# Side-chain changes in a minibinder for a BED-type domain

The target is a BED-type domain-containing protein from Rhizophagus irregularis.

Target sequence: MTSNFDSEKNKNRGGRPLSSIWKDITRRSHVGSGKYQATCKYCNFFWSRGDVSKLEEHLANHCSEAPASVVRRYLSKVLE

Starting binder sequence: QQAKEAKLRKKFEKEIEEFASAFKKLERSIKKLPEGEQEKYNKKIKNARKSFAKNVKNPNLTADQLEIKIFRLEILREFLEKYQKEIEKILAQ

Structure prediction before any mutation:
């Protein structure tokens, strides 16, 4: 049931994925299966096992402190 | 202050009504599309409905929380209106 979680490898392999989430979320420890310990830079909410889509969902729909431009960006992304 | 909160609550409820109206209009327009196009837009509005539900879930909001929720609903409505315009262009062909 293990997903591909080697984000360091993916980060270093051409076609650099835009890691725009990490501009708004502090990435801490990689905890396997593409999940990270992470903290929202705006509201300080902490995830012990956050994945990118969960983090994006937070910024789009749950964070009360994120600036309007950040909210718009992540709502646009979850609606694509 | 309670007066500011009451004004924001009223605006929030108006945005909820406007989303519902735009959503119903969009559902009707989607049904007129060819099947392949229907599936595309049904997925988009399903995601918009999920985001809407998350933003109207908690009734006990402070003025600051209401402001951000109103803003989120405005953005969601803008996306529905964008989809509506896309569909109207397709149907006009």
């Amino acid at each position: 049931m293990t997903s591909n979680f080697d984000s360091e490898k993916n980060k270093n392999r051409g076609g650099r994925p835009l890691s725009s989430i990490w501009k708004d979320i502090t990435r801490r420890s990689h905890v396997g299966s593409g999940k990270y310990q992470a903290t929202c830079k705006y509201c300080n909410f902490f995830w012990s096992r956050g994945d990118v889509s969960k983090l994006e969902e937070h910024l789009a729909n749950h964070c009360s402190e994120a600036p309007a431009s950040v909210v718009r960006r992540y709502l646009s992304k979850v609606l694509e | 202050q309670q007066a500011k909160e009451a004004k924001l609550r009223k605006k929030f409820e108006k945005e909820i009504e406007e989303f519902a109206s735009a959503f119903k209009k969009l559902e009707r327009s989607i049904k007129k599309l060819p099947e392949g196009e229907q599936e595309k837009y049904n997925k988009k509005i399903k995601n918009a409905r999920k985001s809407f539900a998350k933003n109207v879930k908690n009734p006990n909001l402070t003025a600051d929380q209401l402001e951000i929720k109103i803003f989120r609903l405005e953005i969601l409505r803008e996306f529905l209106e964008k989809y509506q315009k896309e569909i109207e262009k397709i149907l006009a062909q």

All the structures and binding effects described here are computed, and none has been measured.

## Helix 2 and the area around the target's Leu79

Arginine in place of the binder's Lys50, in helix 2, leaves predicted binding about the same. Neither side chain keeps a steady contact with the target, and the positive charge is conserved. Elsewhere, binder Lys54 stops packing against target Asn61 and binder Arg72 against target Leu75, with no evident cost. The starting design remains the parent sequence.

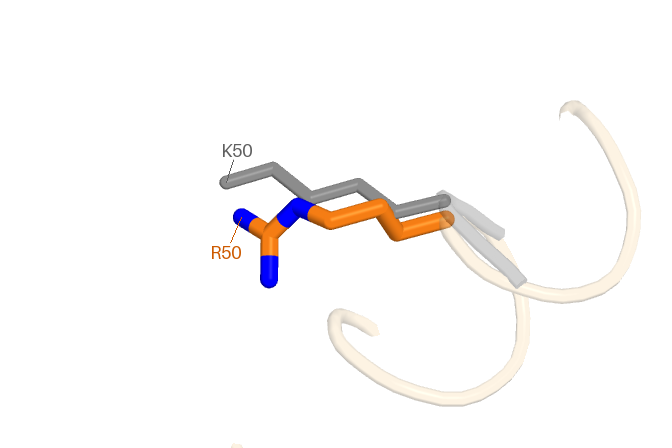
Arginine in place of binder Lys50, with the old side chain in gray and the new one in orange; target residues, blue in the close-ups, are too distant to appear here. In every panel, a dashed line is a polar contact in that particular model; only those that persist from model to model count as bonds in the text.

With phenylalanine in place of Leu76, in helix 3, the variant is a poorer predicted binder. The parent's leucine rests against the target's Leu79, whereas the variant cannot be placed reliably on the target. Both side chains are hydrophobic, so the difficulty may be shape: a broad, rigid ring might not fit where a branched aliphatic group does.

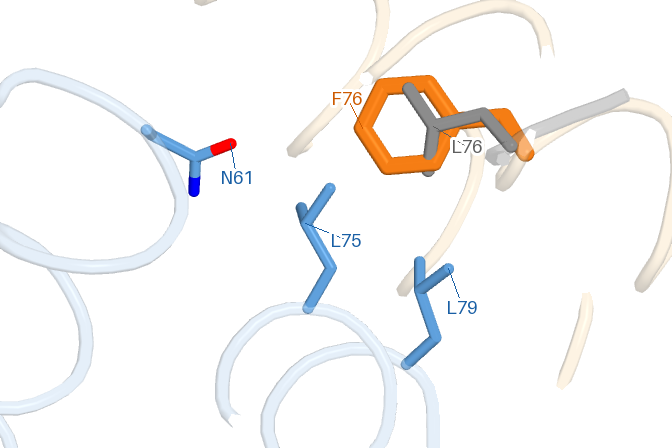
Phenylalanine in place of binder Leu76, shown with target Asn61, Leu75 and Leu79.

Tyrosine in place of the same Leu76 is predicted to destabilize the complex. Again the model finds no dependable bound arrangement to succeed the one in which leucine meets target Leu79. Tyrosine adds a hydroxyl to the ring, but since phenylalanine also fares badly, the shared ring is the likelier cause. Leu76 stays.

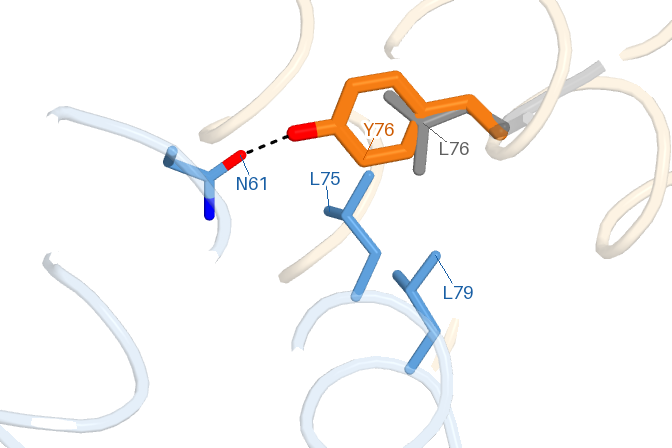
Tyrosine in place of binder Leu76, with target Asn61, Leu75 and Leu79 nearby.

Aspartate in place of Glu37, in helix 2 of the binder, makes no appreciable difference to predicted binding. The change shortens the side chain and keeps its negative charge. Neither version engages the target steadily, which probably explains the indifference, and the parent sequence is kept.

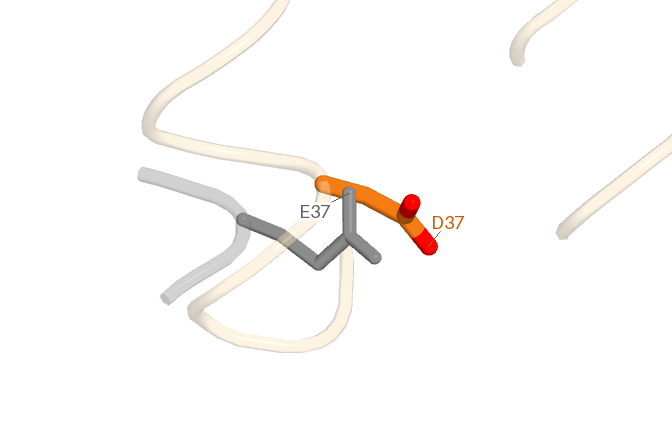
Aspartate in place of binder Glu37, with no target residue near enough to draw.

A variant with leucine in place of Ala48, also in helix 2, is about as good a predicted binder as the parent. Alanine only grazes the target's Leu79, while the longer leucine packs against it. Binder Leu76 also gains contact with target Leu75, but binder Arg72 loses its packing against target Ala60. These shifts may offset each other; in any case, extra hydrophobic contact brings no net gain, and the change is not carried forward.

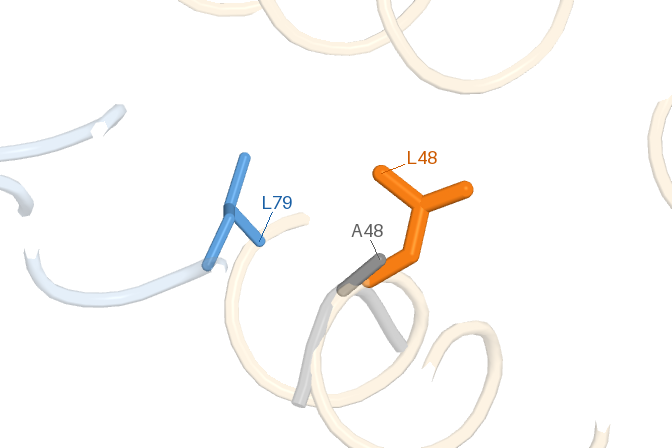
Leucine in place of binder Ala48, beside target Leu79.

## The binder's N-terminus and the area around the target's Asn61

Putting asparagine in place of Gln1 has essentially no effect on the predicted stability of the complex. This residue lies in a loop at the start of the binder, where neither amide side chain has a lasting contact with the target. The parent sequence is unchanged.

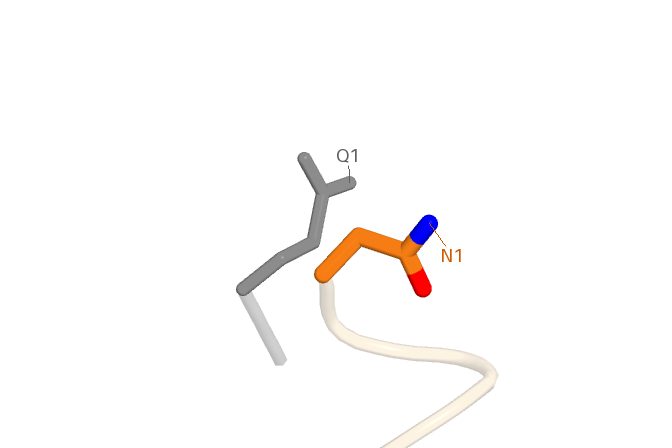
Asparagine in place of binder Gln1, with no target residue within drawing range.

Serine in place of Lys54, in helix 2, gives a predicted binder on a par with the parent. Lysine forms a salt bridge with the target's Glu57 and lies against Glu57, Asn61 and His62. The small serine retains only the contact with Asn61, while binder Tyr83 gains a hydrogen bond to the backbone of target Leu79. The salt bridge thus appears dispensable, perhaps because exposed charges are already well satisfied by water, or because the new bond compensates. Serine is not adopted.

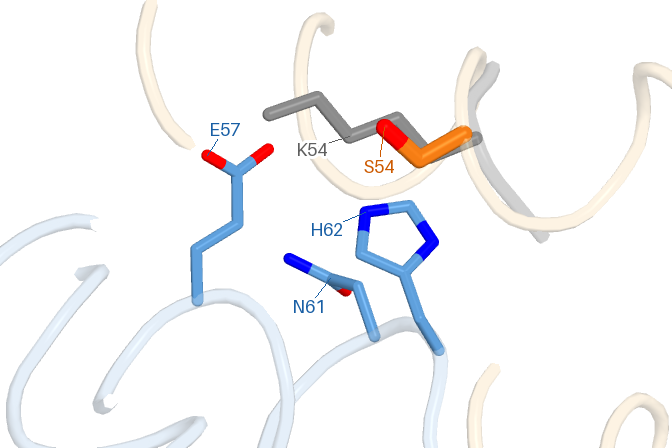
Serine in place of binder Lys54, shown with target Glu57, Asn61 and His62.

Predicted binding also holds level with threonine in place of Ile68, in helix 3. Isoleucine brushes the target's Cys63, and threonine brushes both Cys63 and Ser64 in the same loop. Such light contact probably does little to distinguish a hydrophobic side chain from a smaller, polar one. The parent keeps Ile68.

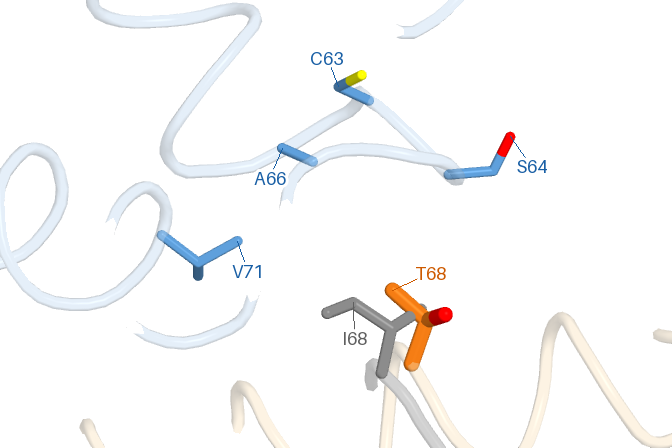
Threonine in place of binder Ile68, near target Cys63, Ser64, Ala66 and Val71.

Lysine in place of Ser51, in helix 2, makes a much poorer predicted binder. The parent's serine hydrogen-bonds to the target's Asn61, and with lysine there is no trustworthy model of how the proteins meet. A short hydroxyl side chain can make this bond where the partners lie close together. A long, charged one plausibly crowds the site as well as giving up that bond. Ser51 is retained.

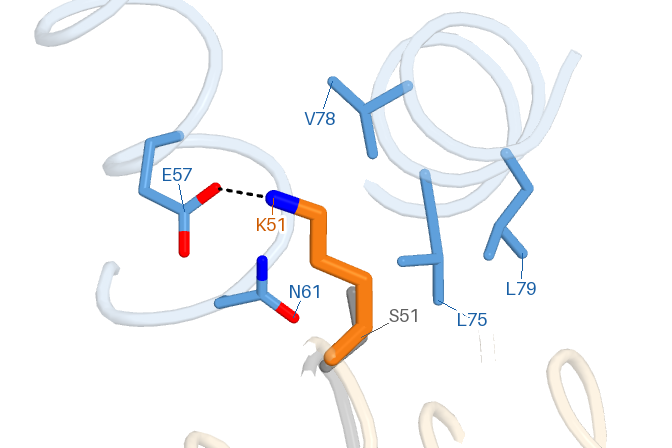
Lysine in place of binder Ser51, with target Glu57, Asn61, Leu75, Val78 and Leu79.

Isoleucine in place of Lys54 is predicted to stabilize the complex. It gives up lysine's salt bridge and packing with target Glu57 but stays against Asn61 and His62, and binder Tyr83 gains a hydrogen bond to the backbone of target Leu79. That bond also appears with Ser54, which brings no improvement, so it is unlikely to be the whole explanation. More probably, a compact hydrophobic group covers Asn61 and the His62 ring better than either flexible lysine or small serine. The Ile54 variant becomes the parent sequence.

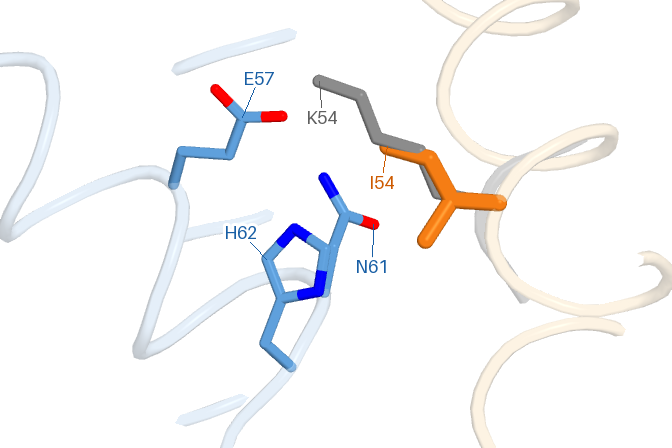
Isoleucine in place of binder Lys54, beside target Glu57, Asn61 and His62.

## Contacts with the target's Glu57, Arg72 and Leu79

With asparagine in place of Glu78, in helix 3, the variant is a poorer predicted binder than the new parent. Glutamate forms a salt bridge with the target's Arg72, while the shorter, neutral asparagine makes no steady target contact. This charge pair seems to matter more than the one Lys54 made, so salt bridges are best judged individually. Glu78 stays.

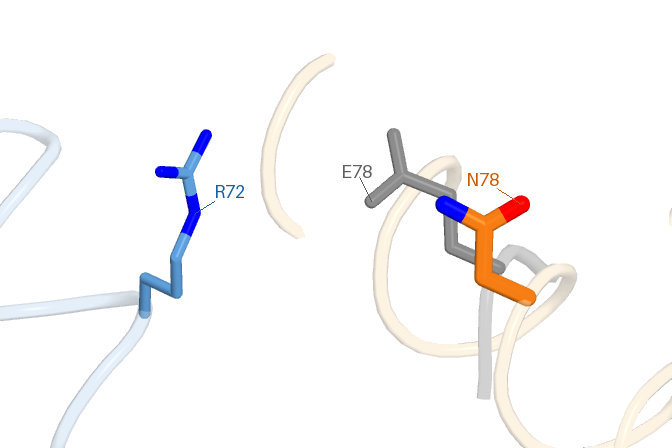
Asparagine in place of binder Glu78, shown with target Arg72.

Leucine in place of the binder's Phe79, also in helix 3, leaves the complex about equally stable in the prediction. Phenylalanine lies against target Ser76 and Leu79, whereas leucine meets Leu75 and Leu79. Binder Ala48 and Tyr83 now pack against target Leu79 too, though Tyr83 loses its hydrogen bond to that residue's backbone. Binder Arg72 also loses its bond to the backbone of target Asn61 and its contact with target Leu75. The patch appears to accept either hydrophobic side chain by rearranging, and the parent keeps Phe79.

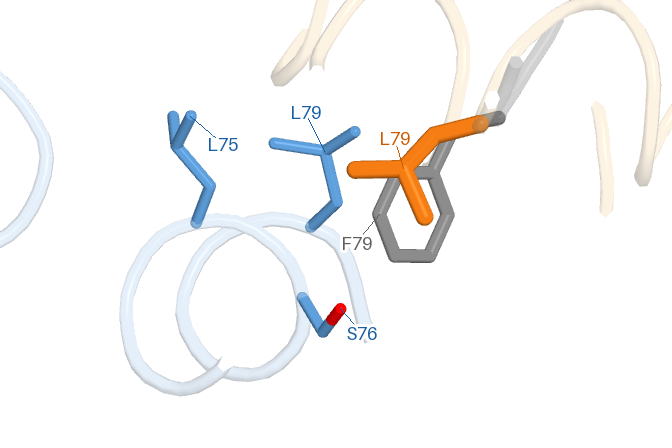
Leucine in place of binder Phe79, with target Leu75, Ser76 and Leu79.

Aspartate in place of Ile54 is predicted to destabilize the complex. Isoleucine covers target Asn61 and His62; aspartate keeps only the His62 contact and brings a negative charge close to the target's Glu57. Repulsion and reduced packing probably both contribute. The predictions at this position favor a hydrophobic side chain over an acidic one, and Ile54 is retained.

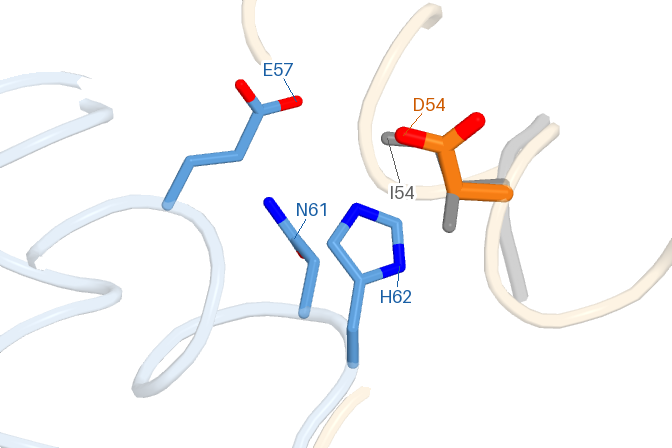
Aspartate in place of binder Ile54, near target Glu57, Asn61 and His62.

Tyrosine in place of Leu76, now in the parent carrying Ile54, yields a far poorer predicted binder. Leucine still packs against target Leu79 in this parent, and the tyrosine variant again has no reliable position on the target. The improvement in helix 2 evidently does not make an aromatic ring acceptable here, so the change is dropped.

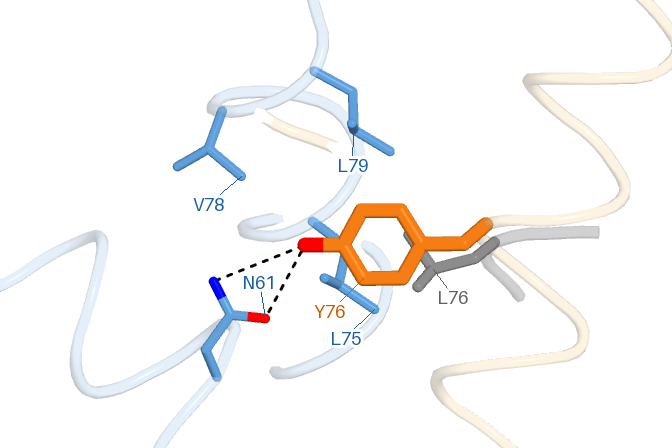
Tyrosine in place of binder Leu76, shown with target Asn61, Leu75, Val78 and Leu79.

## The target's Asn61 and the aromatic residues of helix 3

Glutamine in place of Asn55, in helix 2, is predicted to stabilize the complex greatly. Asparagine hydrogen-bonds to the target's Asn61; glutamine, longer by a methylene group, keeps that interaction and also reaches the backbone of Asn61. Binder Arg72 exchanges its own bond to that backbone for a bond to the backbone of target Leu59. Further along helix 3, binder Leu76 gains packing against target Leu75, and binder Phe79 against target Glu80.

The extra reach seems to let the same amide chemistry fit better, with neighboring contacts settling around it. The variant, carrying Ile54 and Gln55, becomes the parent sequence.

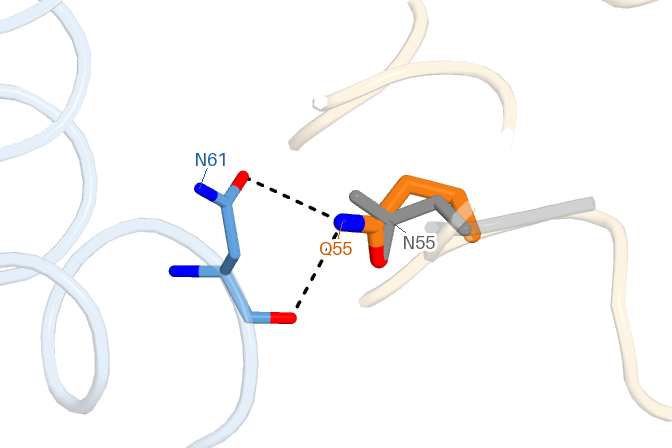
Glutamine in place of binder Asn55, beside target Asn61.

A variant with glutamine in place of Phe79 is a poorer predicted binder than this parent. The phenyl ring spans target Ser76, Leu79 and Glu80, while glutamine touches only Leu79. Since leucine was tolerated here in the previous parent, the position probably needs hydrophobic bulk more than it needs a ring. Phe79 remains.

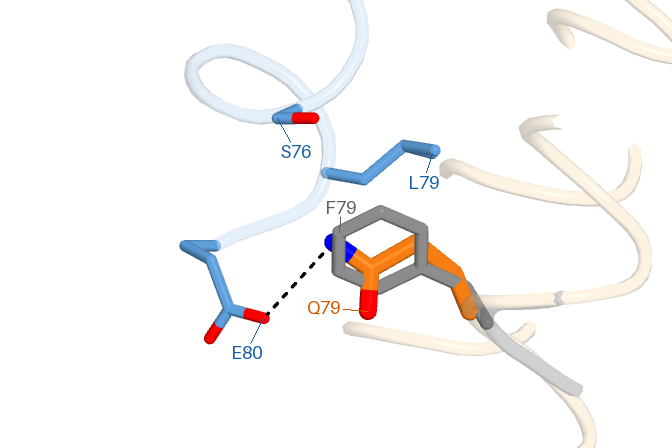
Glutamine in place of binder Phe79, with target Ser76, Leu79 and Glu80.

Tryptophan in place of Phe71, in helix 3, is predicted to destabilize the complex severely. In the parent, phenylalanine sits against the target's Ala68, Val71 and Arg72, but tryptophan keeps only Ala68. Binder Leu76 also loses contact with target Leu75, and binder Phe79 with target Glu80. A larger side chain making less contact suggests that the indole does not fit and displaces helix 3. The change is not kept.

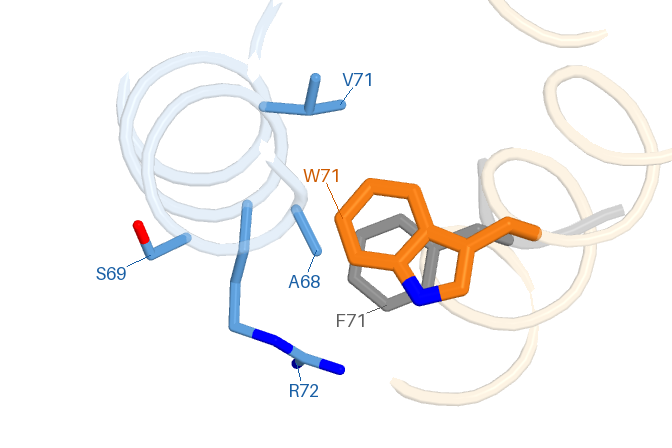
Tryptophan in place of binder Phe71, shown with target Ala68, Ser69, Val71 and Arg72.

## The complex as a whole

The best design carries isoleucine in place of Lys54 and glutamine in place of Asn55. It is a far better predicted binder than the starting design, and its interface is modelled with confidence.

Final binder sequence: QQAKEAKLRKKFEKEIEEFASAFKKLERSIKKLPEGEQEKYNKKIKNARKSFAIQVKNPNLTADQLEIKIFRLEILREFLEKYQKEIEKILAQ

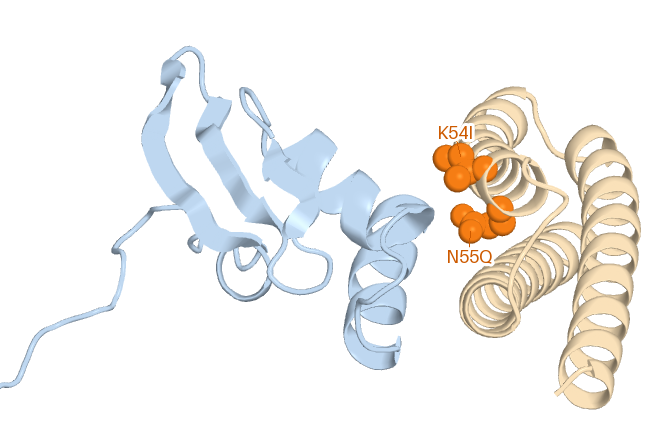
The whole final complex, with the target in pale blue, the binder in pale orange and the side chains that differ from the start as orange spheres.

## What this target wants from a binder

Around the target's Asn61, the predictions favor closely fitted polar groups beside a hydrophobic one, all from helix 2. Binder Ser51 supplies a small hydrogen-bonding side chain, Gln55 an amide long enough to reach the backbone, and Ile54 a nonpolar cover for target Asn61 and His62.

Along the target helix from Ala68 to Leu79, they favor hydrophobic side chains of the appropriate size on binder helix 3. That means phenylalanine at 71, leucine at 76, and phenylalanine or leucine at 79, with glutamate at 78 to pair with the target's Arg72.

Other binder residues contribute to the modelled interface but were never varied, so their requirements are untested. Arg72 hydrogen-bonds to the backbone of target Leu59, Ala60 and Cys63, and Ile75 packs against target Arg72 and Leu75. Asn47 and Tyr83 bond to the backbone of target Val78 and Leu79, respectively.

The changes tried at binder positions 1, 37, 48, 50 and 68 make little predicted difference. The predictions argue against lysine at 51, an acid at 54 next to target Glu57, tryptophan at 71, phenylalanine or tyrosine at 76, loss of the acid at 78, and a polar amide at 79.